Biochemist: This site on 8-oxo-dGTP diphosphatase from Proteinivoraceae mixes an acidic loop, a lysine and exposed hydrophobic side chains. How does an antibody cover the greasy parts without burying charges unpaired?

The target is MIEVCAAIIIHEGRILIAQRPEGDSLENMWEFPGGKIEEGETPEQSLRREILEELGIEIIVGDFFSENIHKYPDKEIRLRSYLCSVVDGQPTNEFHQKIIWVPVAGLAEYLFAPADIPFIRKLETFAIDVD

The starting Fv, numbered sequentially along each chain, is VH: QVQLQQSGAELVKPGASVKLSCKASGYSFTHLNMYWVKQRPGQGLEWIGEIDPDTGETNFNEKFKSKATLTVDKSSSTAYMQLSSLTSEDSAVYYCTRDAPFQYWGQGTLVTVSA VL: DIQMTQSPASLSVSVGETVTITCRASENIGYLLAWYQQKQGKSPQLLVYAVTNLYDGVPSRFSGSGSGTQYSLKINSLQSEDFGSYYCQHSSSHTTTFGGGTKLEIK

Modelled complex:
């Protein structure tokens, strides 16, 4: 079981999504940015580290959003997602093929990595409830 | 409602050039690469190349690098493919599609090269 | 570059049978494999991506499997609307390669 976290970064009514990089096992597919939790890290610590490395920004890691345990042919991952906000600045693309801000209604137009898909479905429900 | 609307069928003579269009709607045109795929009658699918609509950067299957030219018009959200020096081998249906794996495809444009 | 060898090239089967189509990559392609269905006169349609994940709206009688260089698409209890051509595809940020296709005909 590989422990992974994802940041659902919300800014001005939009969510940051990223296209997985060249050489990645799921390259070209879309994701919420994040990464593996390293030994001794909390999910919050992991997300702050990964987002700084990948996007050059600092985030506030807020509430736990959801978890998905996804089975790939040769591995199983536990992906935990957190609602996040930007402290300051604008993201720079240090890692992914592309990064874009999209409204929740636009998320369905992108083909996400399989482990991330349940979060899209829940965000659509969450956004309706918040409005 | 992502839509890729391709230009109509073309009947052209050998040695000529043709320019096919693919108009995108329902998403932000510059966010995703546009791909072009060839299918000869009764044959399989061949990837021709792709273009990044934001930068204009292209990437080609080597077979088509001297045959096809890819461009975009950001203001009309339209991708173009020009095929040059047409021969009977270029008679095919040509598809545009976006982002791989390919969720959305145009309806195809039939190009017929006939003397 | 990566070559995708798909088999069989054609297959004639009856409604209700189970079909397996295979695709072999010339090198390890990991999860970067998709399957498409193309009905006569229509554009291709995505069936499966990332080896095993059914695209929205695809019936559960379709399933994908495989790893490394060997991949399969299985159709359980074939329906009359399933005939047509099937293609595997590898796609990376640099190249896209289709298998040669499998024409599935209803006997």
């Amino acid at each position: 079981m590989i422990e992974v976290c994802a940041a659902i970064i919300i800014h001005e009514g939009r969510i940051l999504i990223a296209q997985r990089p060249e050489g990645d096992s799921l390259e070209n597919m879309w994701e919420f940015p994040g990464g593996k939790i390293e030994e001794g890290e909390t999910p919050e610590q992991s997300l702050r580290r990964e987002i700084l490395e990948e996007l050059g920004i600092e985030i506030i890691v807020g509430d736990f959003f959801s978890e998905n345990i996804h089975k790939y042919p040769d591995k199983e991952i536990r992906l935990r997602s957190y609602l996040c906000s930007v402290v300051d600045g604008q993201p720079t693309n240090e890692f992914h093929q592309k990064i874009i801000w999209v409204p929740v209604a636009g998320l369905a137009e992108y083909l996400f990595a399989p482990a991330d898909i349940p979060f899209i479905r829940k965000l659509e429900t969450f956004a309706i409830d918040v409005d | 409602q992502v839509q890729l609307q391709q230009s109509g069928a073309e009947l052209v003579k050998p040695g000529a050039s043709v320019k096919l269009s693919c108009k995108a709607s329902g998403y932000s045109f510059t966010h995703l690469n546009m791909y072009w795929v060839k299918q000869r009658p009764g044959q399989g699918l061949e990837w021709i190349g792709e273009i990044d609509p934001d930068t204009g950067e292209t990437n080609f299957n080597e077979k088509f690098k001297s045959k096809a030219t890819l461009t975009v018009d950001k203001s009309s959200s339209t991708a173009y493919m020009q095929l040059s020096s047409l021969t009977s081998e270029d008679s095919a249906v040509y598809y545009c599609t976006r982002d791989a794996p390919f969720q959305y495809w145009g309806q195809g444009t039939l190009v017929t090269v006939s003397a | 570059d990566i070559q995708m060898t798909q088999s069989p090239a054609s297959l004639s089967v009856s409604v209700g049978e189970t079909v397996t189509i295979t695709c072999r990559a010339s090198e390890n392609i990991g999860y970067l494999l998709a399957w498409y269905q193309q009905k006569q006169g229509k554009s291709p349609q995505l069936l499966v991506y990332a080896v095993t994940n059914l695209y929205d709206g695809v019936p559960s009688r379709f399933s994908g499997s495989g790893s490394g260089t060997q991949y399969s698409l299985k159709i359980n209890s074939l329906q009359s609307e399933d005939f047509g051509s099937y293609y595997c595809q590898h796609s990376s940020s640099h190249t896209t390669t289709f298998g040669g296709g499998t024409k599935l005909e209803i006997k």

Structural biologist: We can compare replacements, bearing in mind that every structure and binding outcome here is computed, not measured.

Biochemist: Take light S93N. The serine in CDR-L3 lies against target E22 and hydrogen-bonds to E27.

Structural biologist: It ranks better and becomes the current lead. Asparagine keeps the backbone hydrogen bond to E27 but gives up the other contacts, so the gain has no obvious explanation.

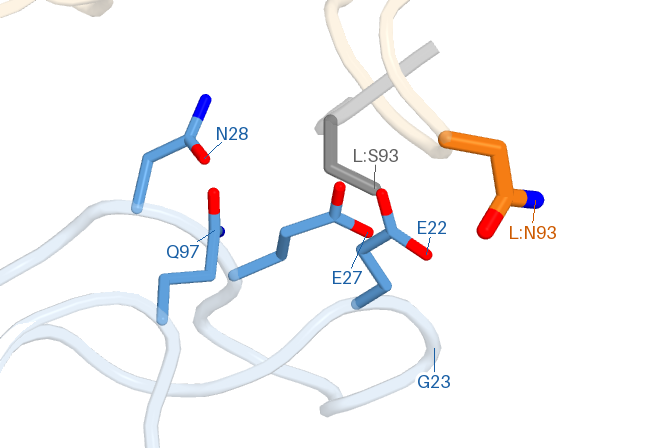
Light S93N near target E22, E27 and N28, with the old side chain gray, the new one orange and target residues blue. Here and below, any dashes link polar atoms that lie close in one sampled model; a bond that most other predictions lack is treated as absent in the text.

Biochemist: What about heavy Q103E, where the CDR-H3 glutamine rests on target L111?

Structural biologist: That is predicted to weaken binding. The L111 contact stays and the heavy A100 backbone gains a hydrogen bond to target N28, but heavy D99 loses its bond to W30. A negative charge may sit poorly beside a leucine and target E109.

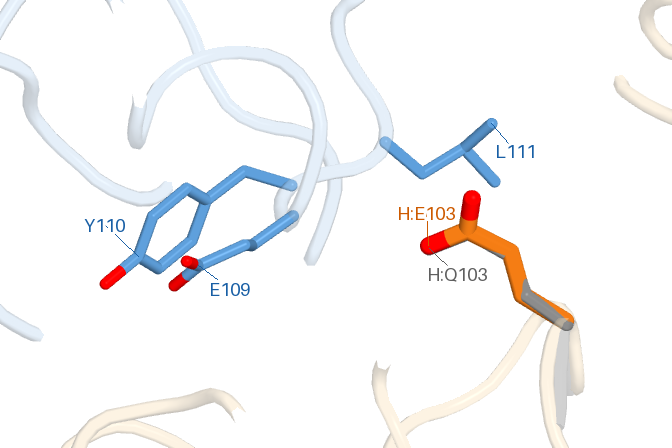
Heavy Q103E with target E109, Y110 and L111.

Biochemist: And heavy D54E/D99G? D54 in CDR-H2 has no steady partner, while D99 in CDR-H3 hydrogen-bonds to target Q19 and W30.

Structural biologist: The pair ranks better and is carried forward. E54 just grazes target K98, G99 makes no lasting contact, and heavy H31 and N33 lose hydrogen bonds to K98. Removing the aspartate may spare the cost of stripping water from a charge, though neither replacement can be credited alone.

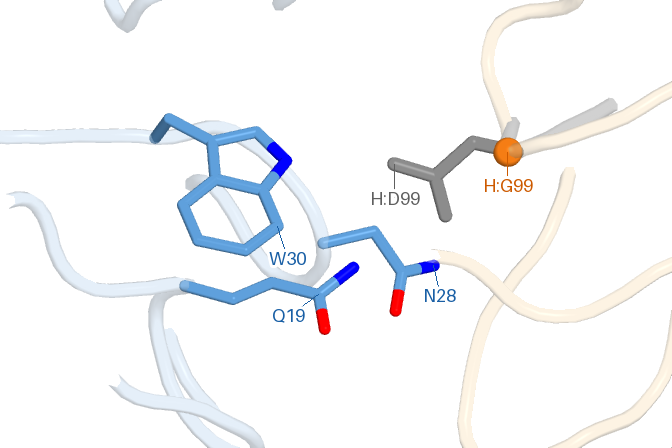
Heavy D99G with target Q19, N28 and W30.

Biochemist: Consider light L32Y/S92R. L32 in CDR-L1 lies along target S25, L26 and E27, and S92 in CDR-L3 hydrogen-bonds to E27.

Structural biologist: This design ranks far worse than the current lead, and no reliable bound arrangement emerges. Both side chains grow, so crowding against the target loop is plausible, even though arginine complements its charge.

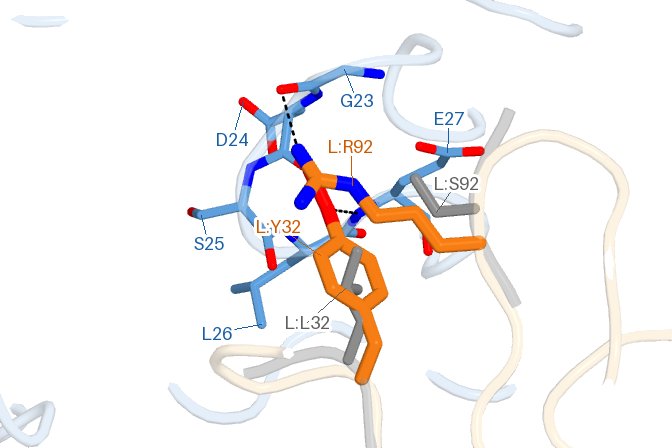
Light L32Y/S92R beside target residues G23 through E27.

Biochemist: Heavy D52 in CDR-H2 forms a salt bridge with target K98. What does D52S do?

Structural biologist: The ranking is essentially unchanged, and the lead keeps aspartate. Serine has no steady target contact, which suggests the bridge adds little net benefit.

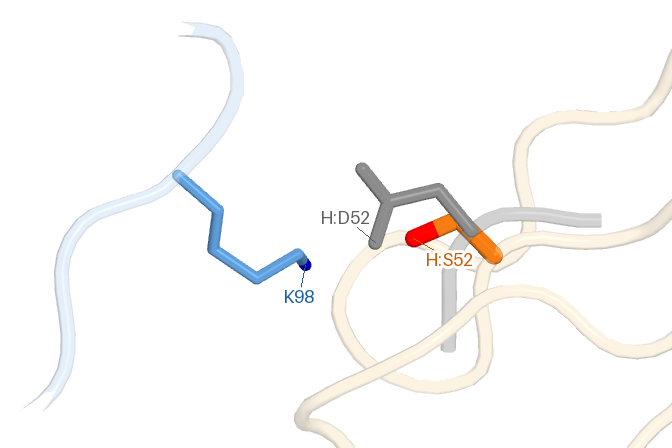
Heavy D52S with target K98.

Biochemist: How about light Y49L/H94L? Framework Y49 covers target M29 and L111, while H94 in CDR-L3 only brushes E22, E27 and Q97.

Structural biologist: It is computed to be strongly unfavorable, with the binding geometry left uncertain. Leucine may fail to replace the ring's broad surface, or be ill suited to the polar surroundings of position 94.

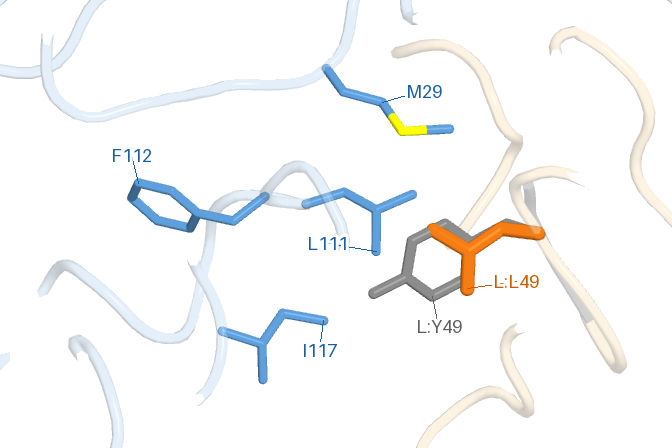
Light Y49L with target M29, L111, F112 and I117.

Biochemist: Then light Y31K/H94R, changing that histidine again? Y31 in CDR-L1 contacts target S25, L26, Y72 and P73 and hydrogen-bonds to D74.

Structural biologist: It ranks far worse, again without a dependable model of the complex. Positive charges near acidic residues evidently aren't enough. Losing the tyrosine's packing could be responsible, but so could replacing H94.

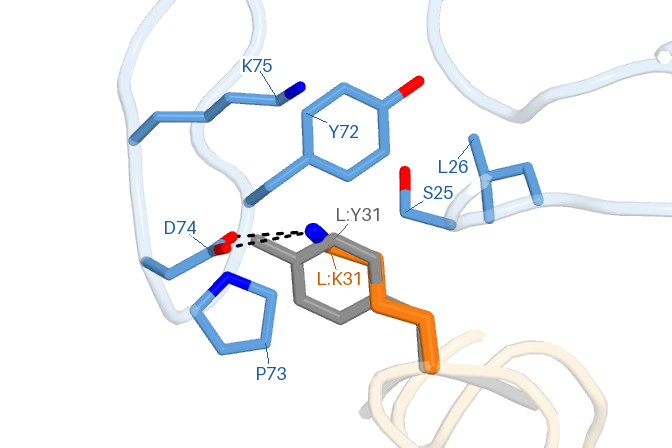
Light Y31K with target S25, L26, Y72, P73 and D74.

Biochemist: In CDR-H3, heavy A100 skims target N28, and P101 sits on M29 and L111. What happens with A100V/P101I?

Structural biologist: Binding is predicted to weaken. Valine packs against N28, isoleucine keeps proline's partners, and heavy N33 regains its hydrogen bond to K98. However, heavy T30 loses its backbone bond to K98, and light L46 leaves L111. Extra bulk, or losing proline's rigidity, may shift the fit.

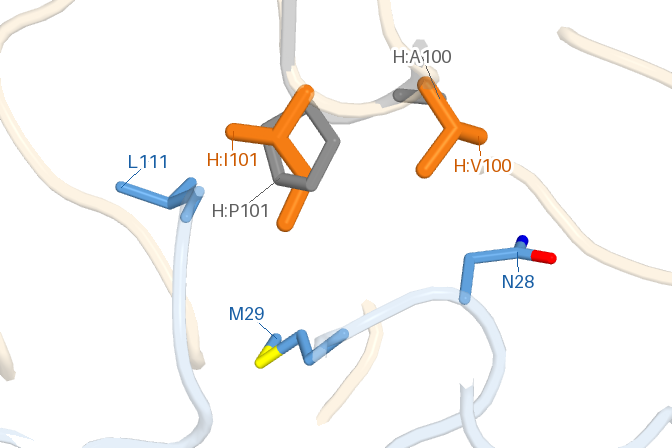
Heavy A100V/P101I with target N28, M29 and L111.

Biochemist: And light Y49I/S91T? The tyrosine covers target M29 and L111, and S91 in CDR-L3 hardly reaches N28.

Structural biologist: That ranks far worse. Isoleucine only grazes M29 and F112, and leaves L111. New hydrogen bonds, from the light T91 backbone to N28, the heavy H31 backbone to K98 and light N93 to Q97, don't compensate. Both designs lacking Y49 fare badly, which suggests its ring matters, though neither isolates it.

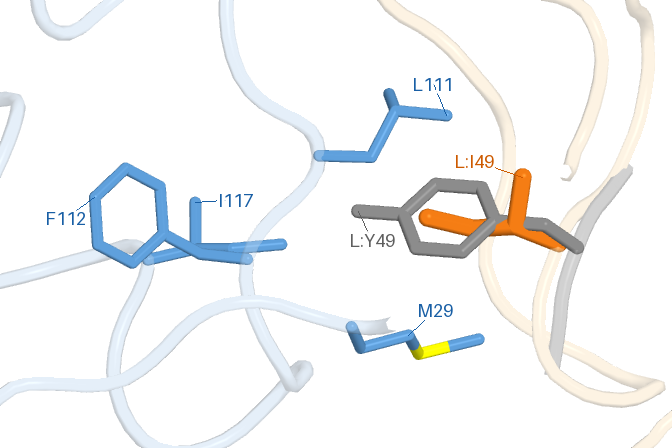
Light Y49I with target M29, L111, F112 and I117.

Biochemist: Back to heavy D52 and its salt bridge with target K98: what of D52V?

Structural biologist: It is predicted to weaken binding greatly. Valine makes no steady target contact, but serine also loses the bridge and is tolerated. The likelier trouble is a branched, nonpolar side chain in a spot suited to small polar ones.

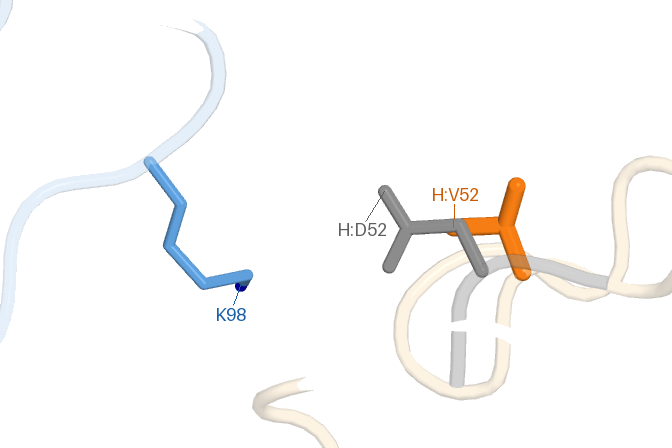
Heavy D52V with target K98.

Biochemist: What about heavy F102S in CDR-H3 with light G30D in CDR-L1? Neither original residue consistently touches the target.

Structural biologist: Together they are computed to be favorable, and both join the lead. Light D30 packs against target S25, while heavy S102 still has no steady partner. The heavy A100 backbone bonds to N28 and heavy Q103 reaches E109, although P101 leaves M29. The new light-chain contact or a resettled CDR-H3 could account for it.

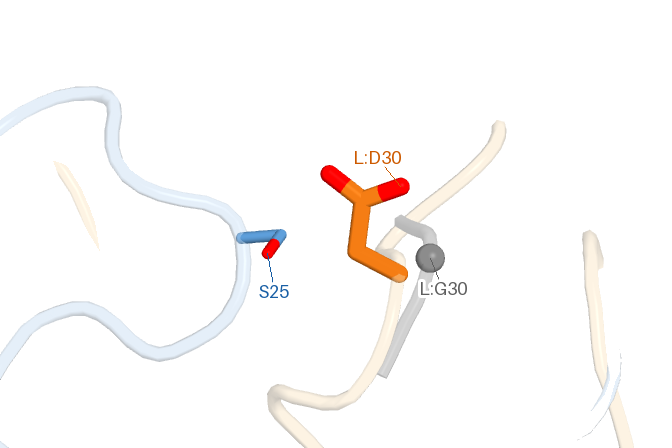
Light G30D with target S25.

Biochemist: Light N53 in CDR-L2 rests on target P114. How does N53V fare?

Structural biologist: It ranks better and becomes the current lead. Valine keeps P114 and also reaches I117. These helix residues offer nonpolar side chains, which probably suit valine better than an amide that needs hydrogen-bond partners.

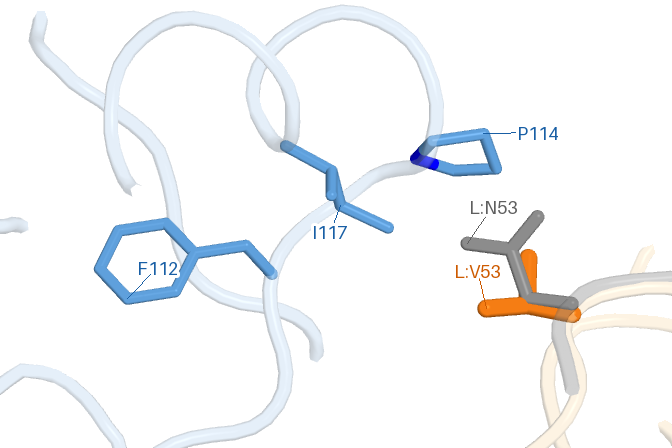
Light N53V with target F112, P114 and I117.

Biochemist: Does heavy D52S behave differently in this lead, where the aspartate still pairs with target K98?

Structural biologist: It again ranks about the same, so aspartate stays. Serine has no lasting target contact, reinforcing the inference that this bridge is dispensable.

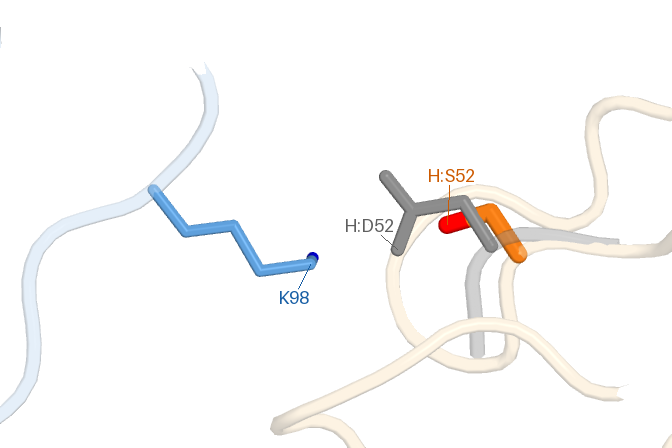
Heavy D52S beside target K98.

Biochemist: And light Y55F/S91G? Y55 in CDR-L2 leans on target L111, and S91 just brushes N28.

Structural biologist: The combination is computed to be unfavorable. Those contacts persist and light N93 gains a hydrogen bond to Q97, but heavy E54 loses a salt bridge it makes with K98 in the lead. Glycine may loosen CDR-L3, or the tyrosine hydroxyl may matter; the local contacts don't settle it.

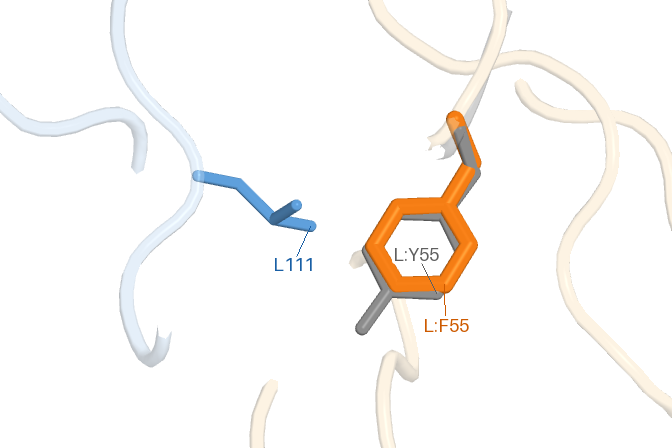
Light Y55F with target L111.

Biochemist: Which design comes out best overall?

Structural biologist: The one with heavy D54E/D99G/F102S and light G30D/N53V/S93N. It ranks far better than the start, and its interface is predicted with confidence.

Its sequence is VH: QVQLQQSGAELVKPGASVKLSCKASGYSFTHLNMYWVKQRPGQGLEWIGEIDPETGETNFNEKFKSKATLTVDKSSSTAYMQLSSLTSEDSAVYYCTRGAPSQYWGQGTLVTVSA VL: DIQMTQSPASLSVSVGETVTITCRASENIDYLLAWYQQKQGKSPQLLVYAVTVLYDGVPSRFSGSGSGTQYSLKINSLQSEDFGSYYCQHSSNHTTTFGGGTKLEIK

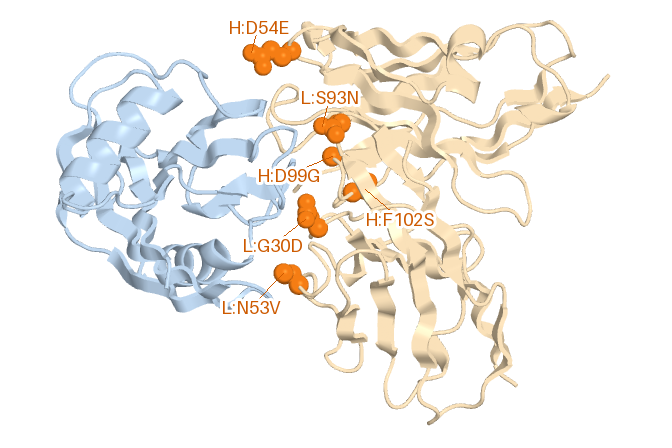
The final complex, with the target pale blue, the binder pale orange and side chains that differ from the start as orange spheres.

Biochemist: So what does this target want from a binder?

Structural biologist: The predictions favor nonpolar cover for target M29, L111, P114 and I117, supplied by light Y49, A50, V53 and Y55 and heavy P101, with neutral glutamine at heavy 103. Along the target's acidic loop, they favor keeping light Y31 and L32 for packing, with polar D30, N93 and H94 alongside. Target K98 pairs with heavy D52 and E54, though serine serves about equally at 52.

Avoid valine at heavy 52 and glutamate at heavy 103. On the less certain evidence of paired replacements, also avoid aliphatic substitutes for light Y49, extra bulk at heavy 100 and 101, and large cations aimed at the acidic loop.